The binder in these trials is a nanobody, and its target is a bacterial DHHA1 domain-containing protein. The site poses a mixed chemical problem. Small, greasy alanines and polar glutamines sit on helices beside arginines and acids, so a binder has to fill a shallow nonpolar surface while matching charges of both signs around it. Every structure and binding outcome described here is computed; none has been measured in a laboratory.

Target sequence: MGILTDTGGFRFANTTPRVLQVAGALLERGVDPESIYESVYASAPEGRVRLTAEVLGTLVVEPERGLAWVTVPPDALQRHRATADDLDGIVEYPRSIAGVRLALLFRQLANGKVKVSFRSLGDVDVAELAHRFGGGGHRKAAGASLEGTLAEAQAQVLAAARQYLNGR
Starting nanobody, the first parent: QVQLQESGGGLVQAGGSLRLSCAASGTIFDVIFSGWYRQAPGKQREWVAGIDSDDRTAYADFVKGRFTISRDNAKNTVFLQMNSLKPEDTAVYYCNRLYVGLLLSGSPWGKGTQVTVSS

Here is the predicted structure of the unmutated complex.
């Protein structure tokens, strides 16, 4: 049972070589690949779905700049009995909005820092933006961790993002 | 090299008001964000309020509604209007800034300005 839930359609970040080896063994025994795939979808926790809805409910869009962001509310992981892995891919929703060039996800970490995930489309270089805050990554996907409160980190990072997008 | 000078602190009774100023001098970079911070004896420095180059403001939860941050771009000055002051607002107040082209950690702190609120 745990093996089937770990495959996630082979696209989730939690797919490991060991999980793929076990999936291969199941296929050799004649287990239907569609059954493995359906188990992953059918076994998605309710908490992950509710966490996603709550985080997307915080959405802010500045359409004139092509900027959007979401925030993980305090204790949201705890309240939905979810893990940080359940946040994977959430930032792609604001990034996918028509006209959005830069999308951000903000989360207060247990260690007191604020994690910011950056995603972009077009000519926006999020590695450059993240670097200003001691972070990094790839041109289209980057991250940084900031000291201070969520409110301070949001104010600083949004100010820098708006400045970066100025002059499109 | 940029120098920041905080002023406007003093002694005030609870319920009173003060207006703090932060002036910058020296080599001036374009400013992305300006912030006010405070530090009471034995405590960590904490963020109070911020303002960006489009005059968007943000506030810490504990001071929202009582304080107003503003700026005068022509004089490169940032202000903090503090109303309804409480004894727990007693601290040294500092400003700091985020500049275009500099890392977040690149700005030195000034001497600050003492605010003392008596009950």
């Amino acid at each position: 049972m745990g093996i089937l839930t770990d495959t996630g359609g082979f696209r989730f970040a939690n797919t490991t070589p060991r999980v793929l080896q076990v999936a291969g063994a199941l296929l050799e025994r004649g287990v239907d690949p569609e059954s493995i795939y359906e188990s992953v979808y059918a076994s998605a926790p309710e908490g992950r779905v509710r966490l996603t809805a709550e985080v997307l409910g915080t959405l802010v869009v500045e359409p004139e700049r092509g900027l959007a962001w979401v925030t993980v509310p305090p204790d949201a992981l705890q309240r939905h009995r979810a893990t940080a892995d359940d946040l994977d891919g959430i930032v792609e929703y604001p990034r996918s909005i028509a006209g959005v060039r830069l999308a951000l996800l903000f989360r207060q970490l247990a260690n007191g820092k604020v994690k910011v995930s950056f995603r972009s489309l077009g000519d926006v270089d999020v590695a450059e933006l993240a670097h200003r805050f001691g972070g990094g990554g790839h041109r289209k996907a980057a991250g940084a961790s900031l000291e201070g409160t969520l409110a301070e980190a949001q104010a600083q990072v949004l100010a820098a993002a708006r400045q970066y997008l100025n002059g499109r | 090299q940029v120098q920041l000078q905080e002023s406007g602190g003093g002694l005030v009774q609870a319920g009173g008001s003060l207006r703090l100023s932060c002036a910058a001098s020296g080599t001036i970079f374009d400013v992305i964000f300006s912030g006010w911070y405070r530090q009471a004896p034995g405590k960590q420095r904490e963020w109070v309020a911020g303002i960006d180059s489009d005059d968007r403001t943000a506030y810490a939860d504990f001071v929202k509604g009582r304080f107003t941050i503003s700026r005068d771009n022509a004089k490169n000055t940032v202000f903090l209007q503090m109303n309804s002051l409480k004894p727990e607002d007693t601290a040294v107040y500092y400003c700091n800034r985020l500049y275009v082209g500099l890392l977040l950690s690149g700005s030195p702190w000034g001497k600050g300005t003492q605010v003392t609120v008596s009950s």

Numbering runs sequentially along each chain as shown. In the starting model, the binder's I32 and F33 (CDR1) cover target residues A155, Q156, A159, A160 and Q163. Binder D52 and D54 (CDR2) form salt bridges with target R162 and R65, while R56 lies close to both arginines. In CDR3, L98, V100, L103 and L104 meet target F133, Q163 and R132. Framework residues Y37 and W47 rest on A151 and E152. Each trial below changes two binder residues of the parent, the best design so far.

What is the predicted binding verdict on D52K with L103V, one mutation in CDR2 and one in CDR3?

Prediction: Unfavorable, with much weaker binding; the parent stays. In the parent, D52 pairs with target R162 and L103 packs against R132. The double mutant has no reliably modelled pose, so its new contacts can't be read. A likely factor is charge: K52 would bring a positive group towards the positive R162.

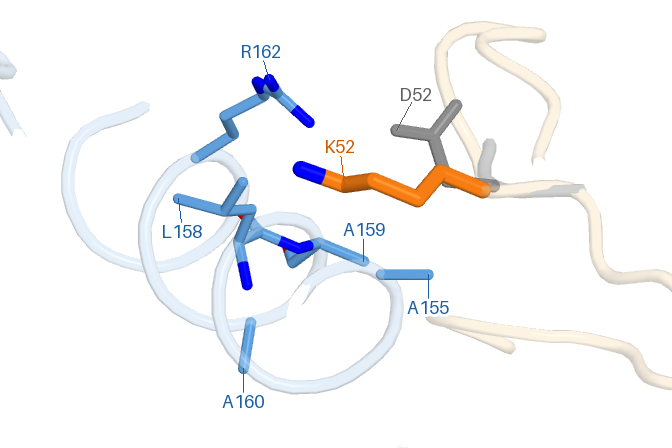
Binder mutation D52K, laid onto the earlier design's pose, near target A155, A159 and R162 (old side chain gray, new one orange, target residues blue). Throughout, dashed lines are the polar contacts of just the one model drawn; the text counts only contacts that most of the models share.

Does pairing F33H in CDR1 with D54S in CDR2 weaken predicted binding?

Prediction: Yes, by a large margin, and the parent is unchanged. F33 lies over target A155, Q156 and A159, and D54 forms a salt bridge with R65. The model can't place the mutant with confidence. Serine has no charge to offer R65, which probably hurts, though H33 may matter as much.

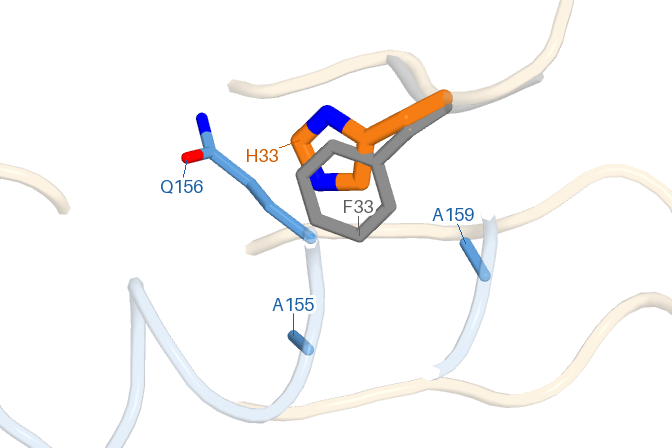
Binder mutation F33H, laid onto the earlier design's pose, near target A155, Q156 and A159.

Assess whether F33M, together with L103Q in CDR3, damages predicted binding to the target.

Prediction: It does; binding suffers badly, and the parent is kept. The parent's F33 covers A155, Q156 and A159, and its L103 packs on R132. No dependable pose emerges for the mutant. Methionine is greasy but has no aromatic ring, which may be what this surface misses; Q103 could also contribute.

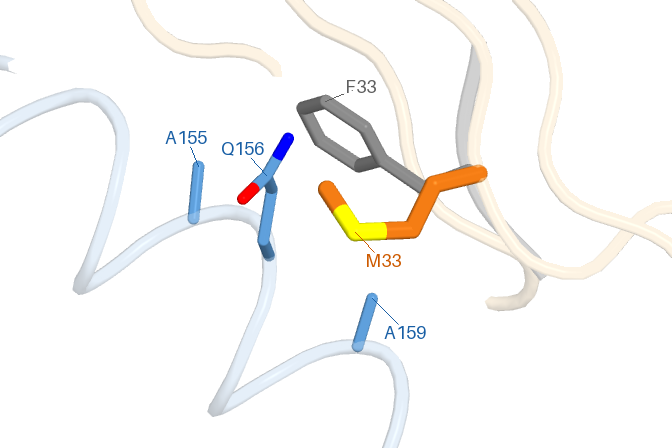
Binder mutation F33M, laid onto the earlier design's pose, near target A155, Q156 and A159.

Can you tell me whether L104V plus G106R, both in CDR3, improves or worsens predicted binding?

Prediction: Improves it, and both mutations carry forward into a new parent. V104 keeps the backbone hydrogen bond with target R132 and the packing on F133, and now packs on R132 too. G106 had no steady contact, whereas R106 forms a salt bridge with E152. That pairing of opposite charges plausibly helps, but the trial can't divide the credit. Nearby, L98 shifts from F133 to Q156.

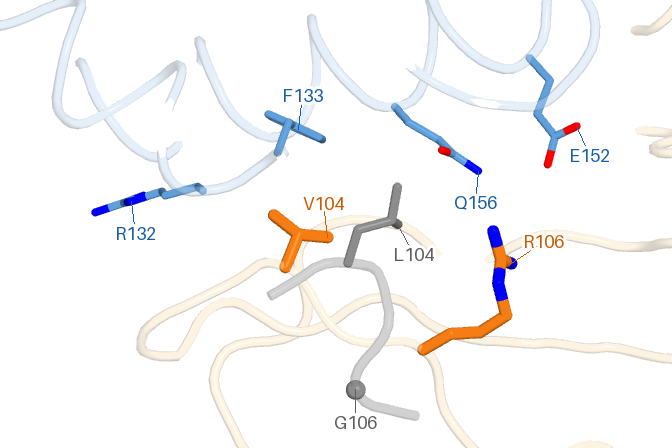
Binder mutations L104V and G106R near target R132, F133, E152 and Q156.

Assume F33K and V104E were introduced. Is binding to the target predicted to drop?

Prediction: Yes, steeply, so the parent remains. F33 packs on A155, Q156 and A159; V104 packs on R132 and F133 and shares a backbone hydrogen bond with R132. The mutant has no trustworthy pose. Both mutations put a charge where an uncharged side chain was packing, which is a reasonable suspect.

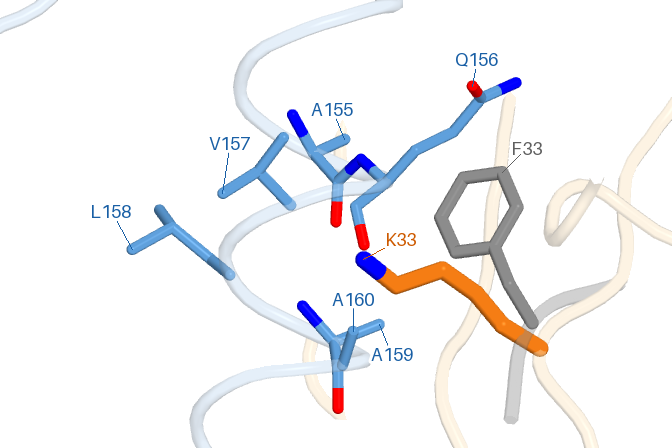
Binder mutation F33K, laid onto the earlier design's pose, near target A155, Q156 and A159.

What is the predicted verdict on L98Y with L102Y, two tyrosines in CDR3?

Prediction: Unfavorable, with far weaker binding; the parent holds. L98 packs on target Q156, while L102 makes only marginal contact with R132. The complex can't be modelled confidently after the change. Tyrosine is bulkier than leucine, so crowding is possible, but no contacts are available to test that.

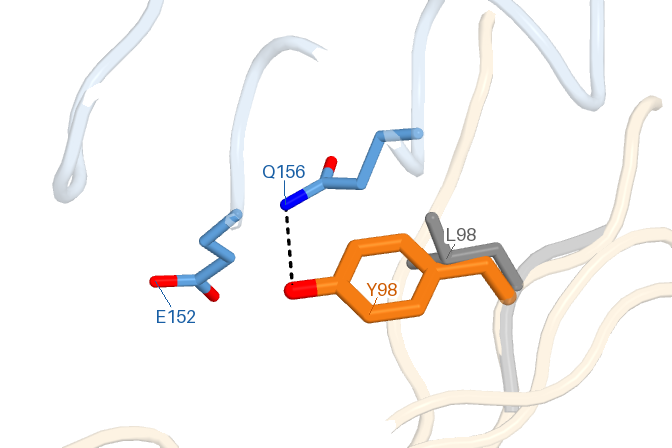
Binder mutation L98Y near target E152 and Q156.

Does F33H, this time with R106K in CDR3, weaken predicted binding?

Prediction: Yes, severely, and neither mutation is kept. F33 sits on A155, Q156 and A159, and R106 pairs with E152. Again the model gives no firm pose. Since K106 would keep the positive charge, the smaller, more polar H33 is the likelier problem, though the two are not separated here.

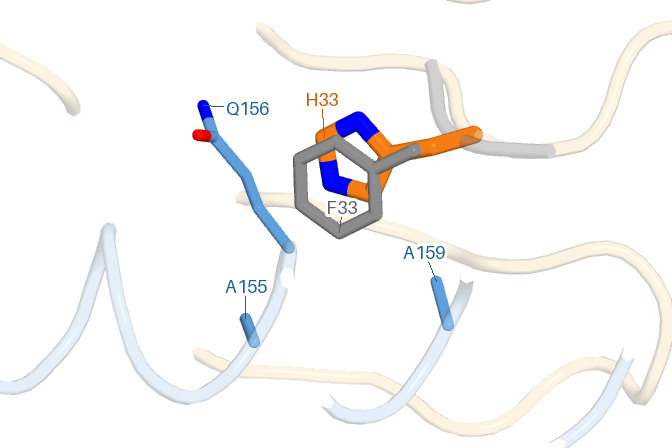
Binder mutation F33H, laid onto the earlier design's pose, near target A155, Q156 and A159.

Assess whether F33Y with R56H, in CDR1 and CDR2, damages predicted binding.

Prediction: It doesn't; binding improves, and both mutations join the parent. Y33 keeps an aromatic ring and the same packing on A155, Q156 and A159. R56 had salt bridges with target E62 and E64 but sat close to R162. H56 still packs on R162 and makes a hydrogen bond to E62. Easing the repulsion from R162 may explain part of the gain.

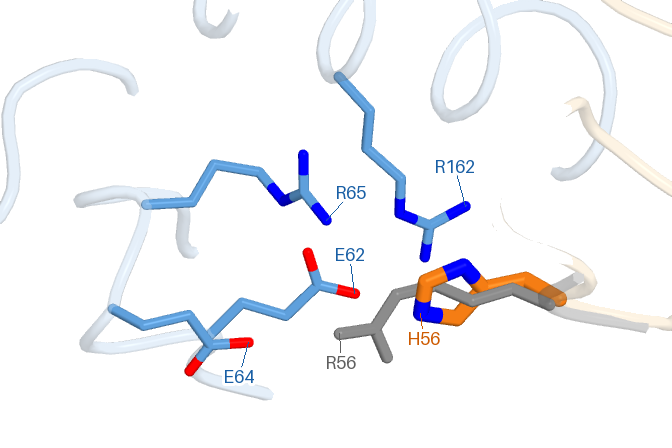
Binder mutation R56H near target E62, E64, R65 and R162.

Can you tell me whether D54P, in CDR2, and L103W, in CDR3, improve or worsen predicted binding?

Prediction: They worsen it, and the parent stands. D54's salt bridge with target R65 is gone, leaving P54 with only slight contact with R65 and R162. W103 still packs on R132 but no longer on H131. The lost charge pair is the clearest likely cost, since proline can't replace it.

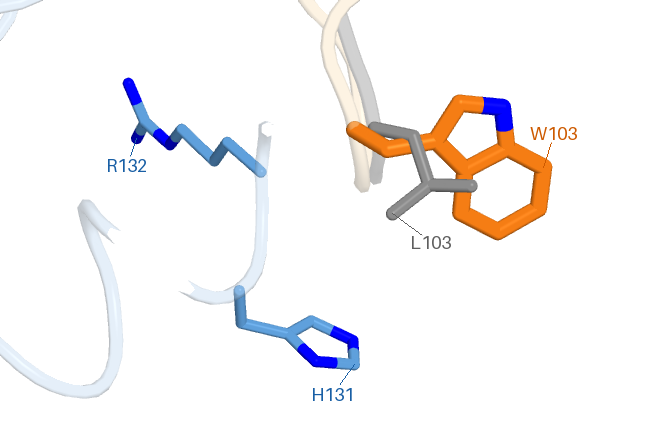
Binder mutation L103W near target H131 and R132.

Assume I32T and D54Q were introduced in CDR1 and CDR2. Is binding predicted to drop?

Prediction: No, it's predicted to stay about level, and the parent is retained. T32 still packs on A160 and Q163, adds A159, and hydrogen-bonds to Q163. Q54 exchanges the salt bridge with R65 for hydrogen bonds to R65 and to the backbone of R162. Elsewhere H56 loses its bond to E62 and L103 its packing on R132. The new polar contacts may roughly offset these losses.

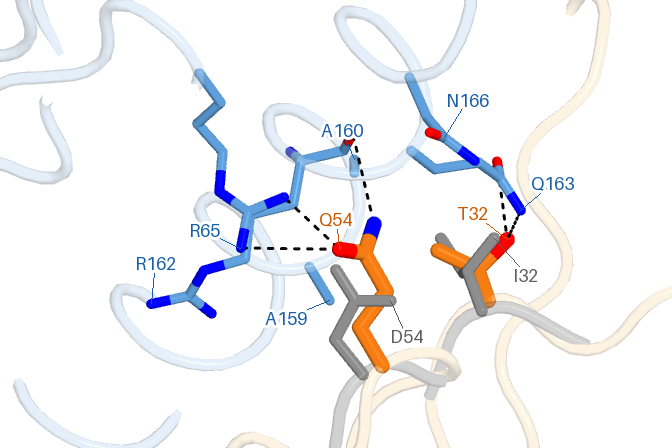
Binder mutations I32T and D54Q near target R65, A159, R162, Q163 and N166.

What is the predicted binding verdict on A58P, in CDR2, with L98H, in CDR3?

Prediction: Unfavorable, with much weaker binding; the parent is unchanged. Yet H98 still packs on target Q156, and P58 packs on A155, where A58 made only slight contact. The contacts therefore don't explain the drop, and the pair can't show which mutation is responsible.

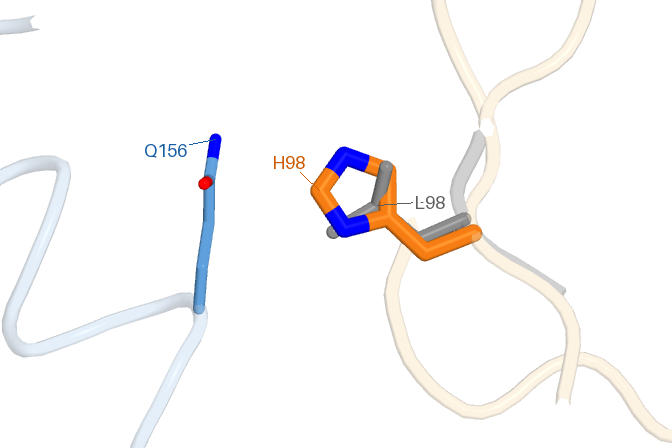
Binder mutation L98H near target Q156.

Does I32L in CDR1 with L98W in CDR3 weaken predicted binding?

Prediction: Yes, greatly, and the parent is kept. L32 holds A160 and Q163 and adds A159, but W98 has only a faint contact with Q156, where L98 packed. H56 also loses its hydrogen bond to E62, L103 its packing on R132, and V104 its packing on F133. Tryptophan's bulk may be disturbing CDR3.

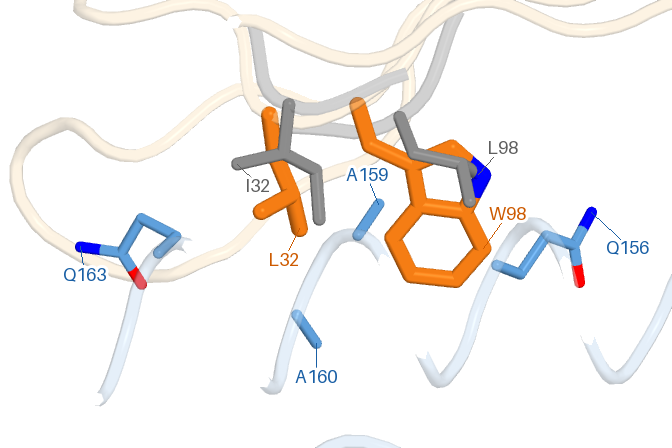
Binder mutations I32L and L98W near target Q156, A159, A160 and Q163.

Assess whether I32W with H56Q, in CDR1 and CDR2, damages predicted binding.

Prediction: It does; binding suffers heavily, and the parent remains. W32 reaches more of the target, packing on F133 and A159 as well as A160 and Q163. Q56 stays on R162 but loses the hydrogen bond to E62, and L103 leaves R132. These small losses don't fully account for so large a fall.

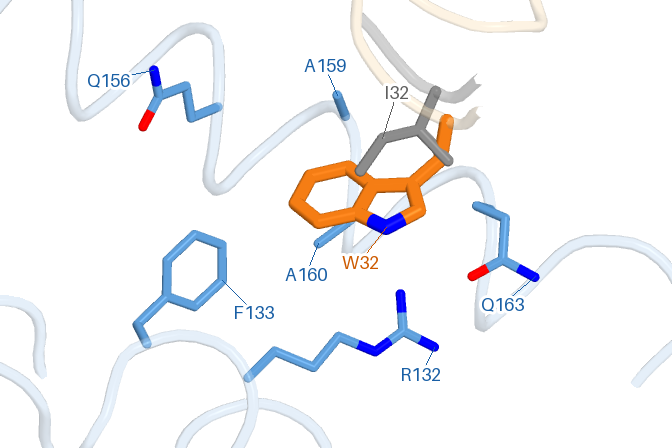
Binder mutation I32W near target F133, A159, A160 and Q163.

Can you tell me whether H56R in CDR2 with V104Q in CDR3 improves or worsens predicted binding?

Prediction: Worsens it, so the parent stays. R56 gains a salt bridge with E62 but again lies close to the positive R65 and R162. Q104 loses all steady contact, including the backbone hydrogen bond with R132 and the packing on F133. Polar glutamine probably suits that nonpolar packing poorly, and the returning charge may add to the cost.

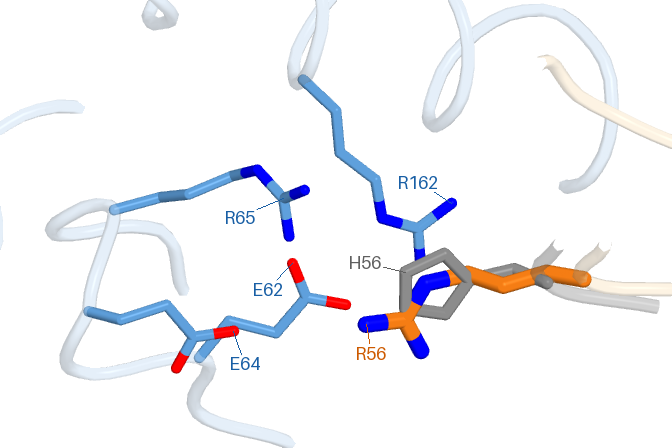
Binder mutation H56R near target E62, E64, R65 and R162.

Assume D54E, in CDR2, and L98N, in CDR3, were introduced. Is binding predicted to drop?

Prediction: No, it's predicted to rise, and both mutations enter the parent. E54 keeps the salt bridge with R65 and gains a hydrogen bond to N166. N98 replaces leucine's packing on Q156 with a hydrogen bond, a sensible match of polar groups. There are costs: Y37 loses a hydrogen bond to Q156, and H56 loses its bond to E62. The credit can't be split.

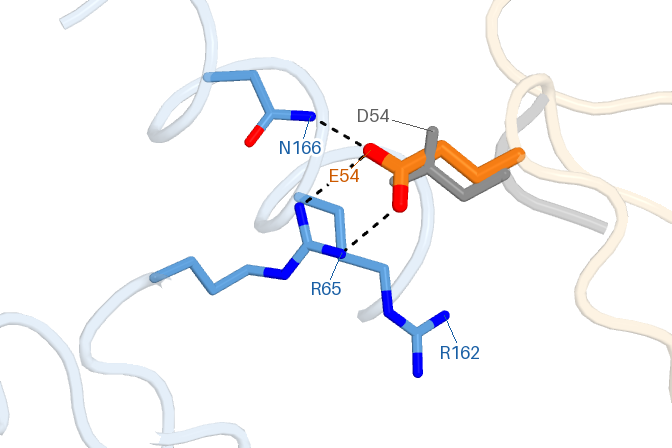
Binder mutation D54E near target R65, R162 and N166.

What is the predicted verdict on H56Y with V100Y, in CDR2 and CDR3?

Prediction: Unfavorable, with weaker binding; the parent is unchanged. Y56 still packs on target R162, as H56 did, and Y100 still packs on Q163. What disappears is N98's hydrogen bond to Q156. The larger tyrosines may have disturbed it, though which one is unclear.

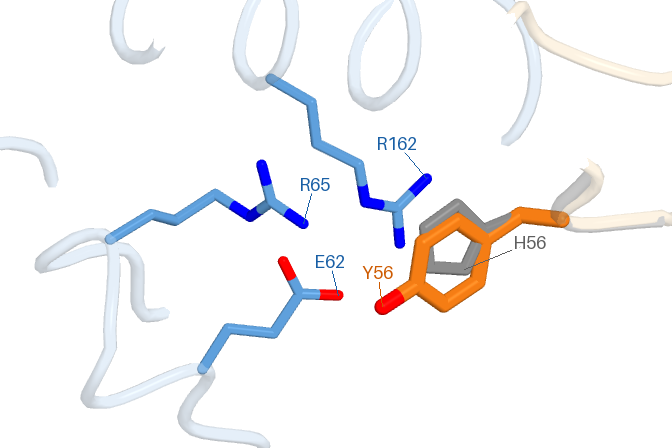
Binder mutation H56Y near target E62, R65 and R162.

Does A58V in CDR2 with L103M in CDR3 weaken predicted binding?

Prediction: No, binding looks unaffected, and the parent is retained. V58 packs on A155, where A58 had only slight contact. M103 loosens its hold on R132, with faint contacts to H131, R132 and G134. A little more nonpolar packing at one position may balance a little less at the other.

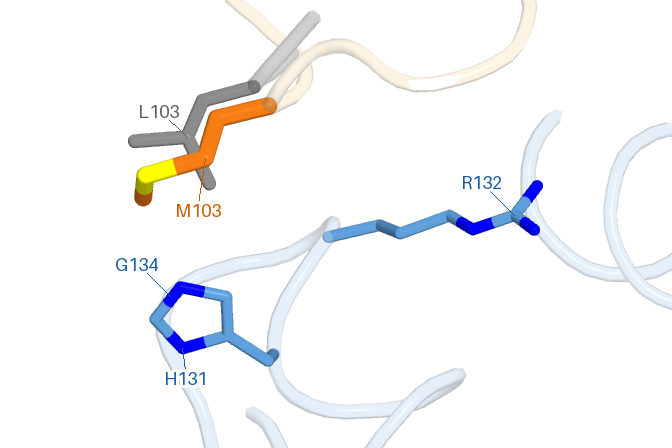
Binder mutation L103M near target H131, R132 and G134.

Assess whether I32V with Y33K, both in CDR1, damages predicted binding.

Prediction: It does; binding suffers severely, and the parent stays. I32 packs on A159 and Q163, and Y33 on A155, Q156 and A159. The mutant has no pose the model supports. Lysine trades an aromatic ring for a charge beside small alanines, which is the likelier harm, although V32 isn't tested alone.

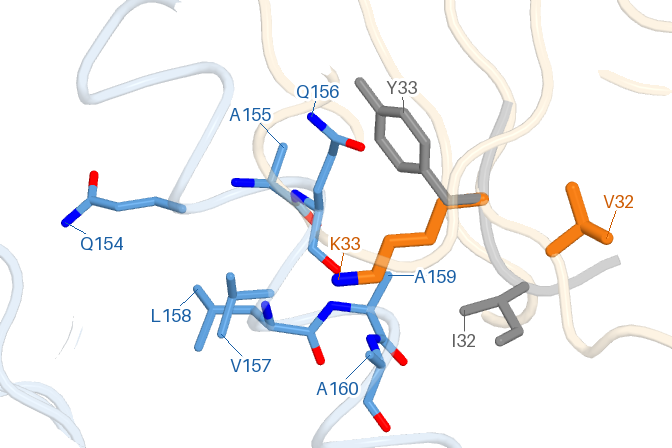
Binder mutations Y33K and I32V, laid onto the earlier design's pose, near target A155, Q156, A159 and A160.

The best design is therefore the parent carrying F33Y, D54E, R56H, L98N, L104V and G106R. It is predicted to bind far better than the starting nanobody, and its interface is modelled with confidence.

Final nanobody: QVQLQESGGGLVQAGGSLRLSCAASGTIFDVIYSGWYRQAPGKQREWVAGIDSEDHTAYADFVKGRFTISRDNAKNTVFLQMNSLKPEDTAVYYCNRNYVGLLVSRSPWGKGTQVTVSS

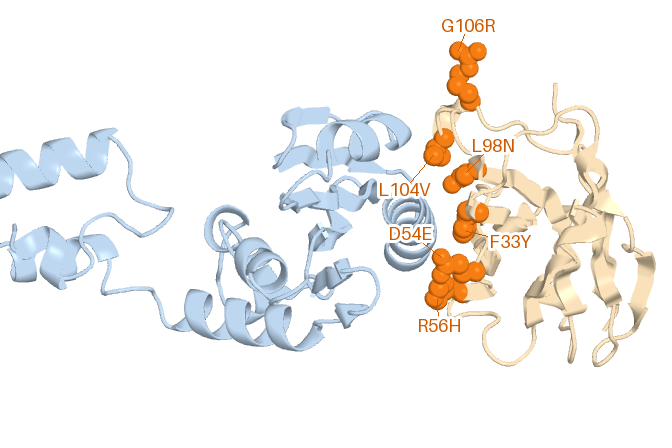
The whole final complex, with the target pale blue, the binder pale orange, and side chains that differ from the start shown as orange spheres.

What does this target want from a binder? Mutations always came in pairs, so these lessons are what the predictions favor, not proven rules. Position 33 gives the most consistent one: phenylalanine and tyrosine suit A155, Q156 and A159, while every pair containing histidine, methionine or lysine there fell sharply. In CDR2, an acid at 54 answers R65; glutamine was tolerated alongside I32T, but the pairs with serine or proline lost. Keeping D52 opposite R162 also looks wise. At 56, histidine is the favored choice, and the pairs that replaced it with arginine, glutamine or tyrosine all did worse.

In CDR3, position 98 favors a small polar asparagine facing Q156; leucine served earlier, but pairs with tyrosine, histidine or tryptophan fell far. Position 104 favors a nonpolar side chain against F133, with its backbone bonded to R132, and pairs with glutamate or glutamine lost. V100 is best left alone, as is L103, although methionine there was neutral beside A58V. R106 arrived with a gain, but its salt bridge to E152 is absent from the final interface, so its value is uncertain. I32 is also worth keeping, with threonine a possible substitute. Y37 and W47, never varied, hold E152 and A151. Above all, avoid lysine at 33, charge or polarity at 104, and bulky rings at 98.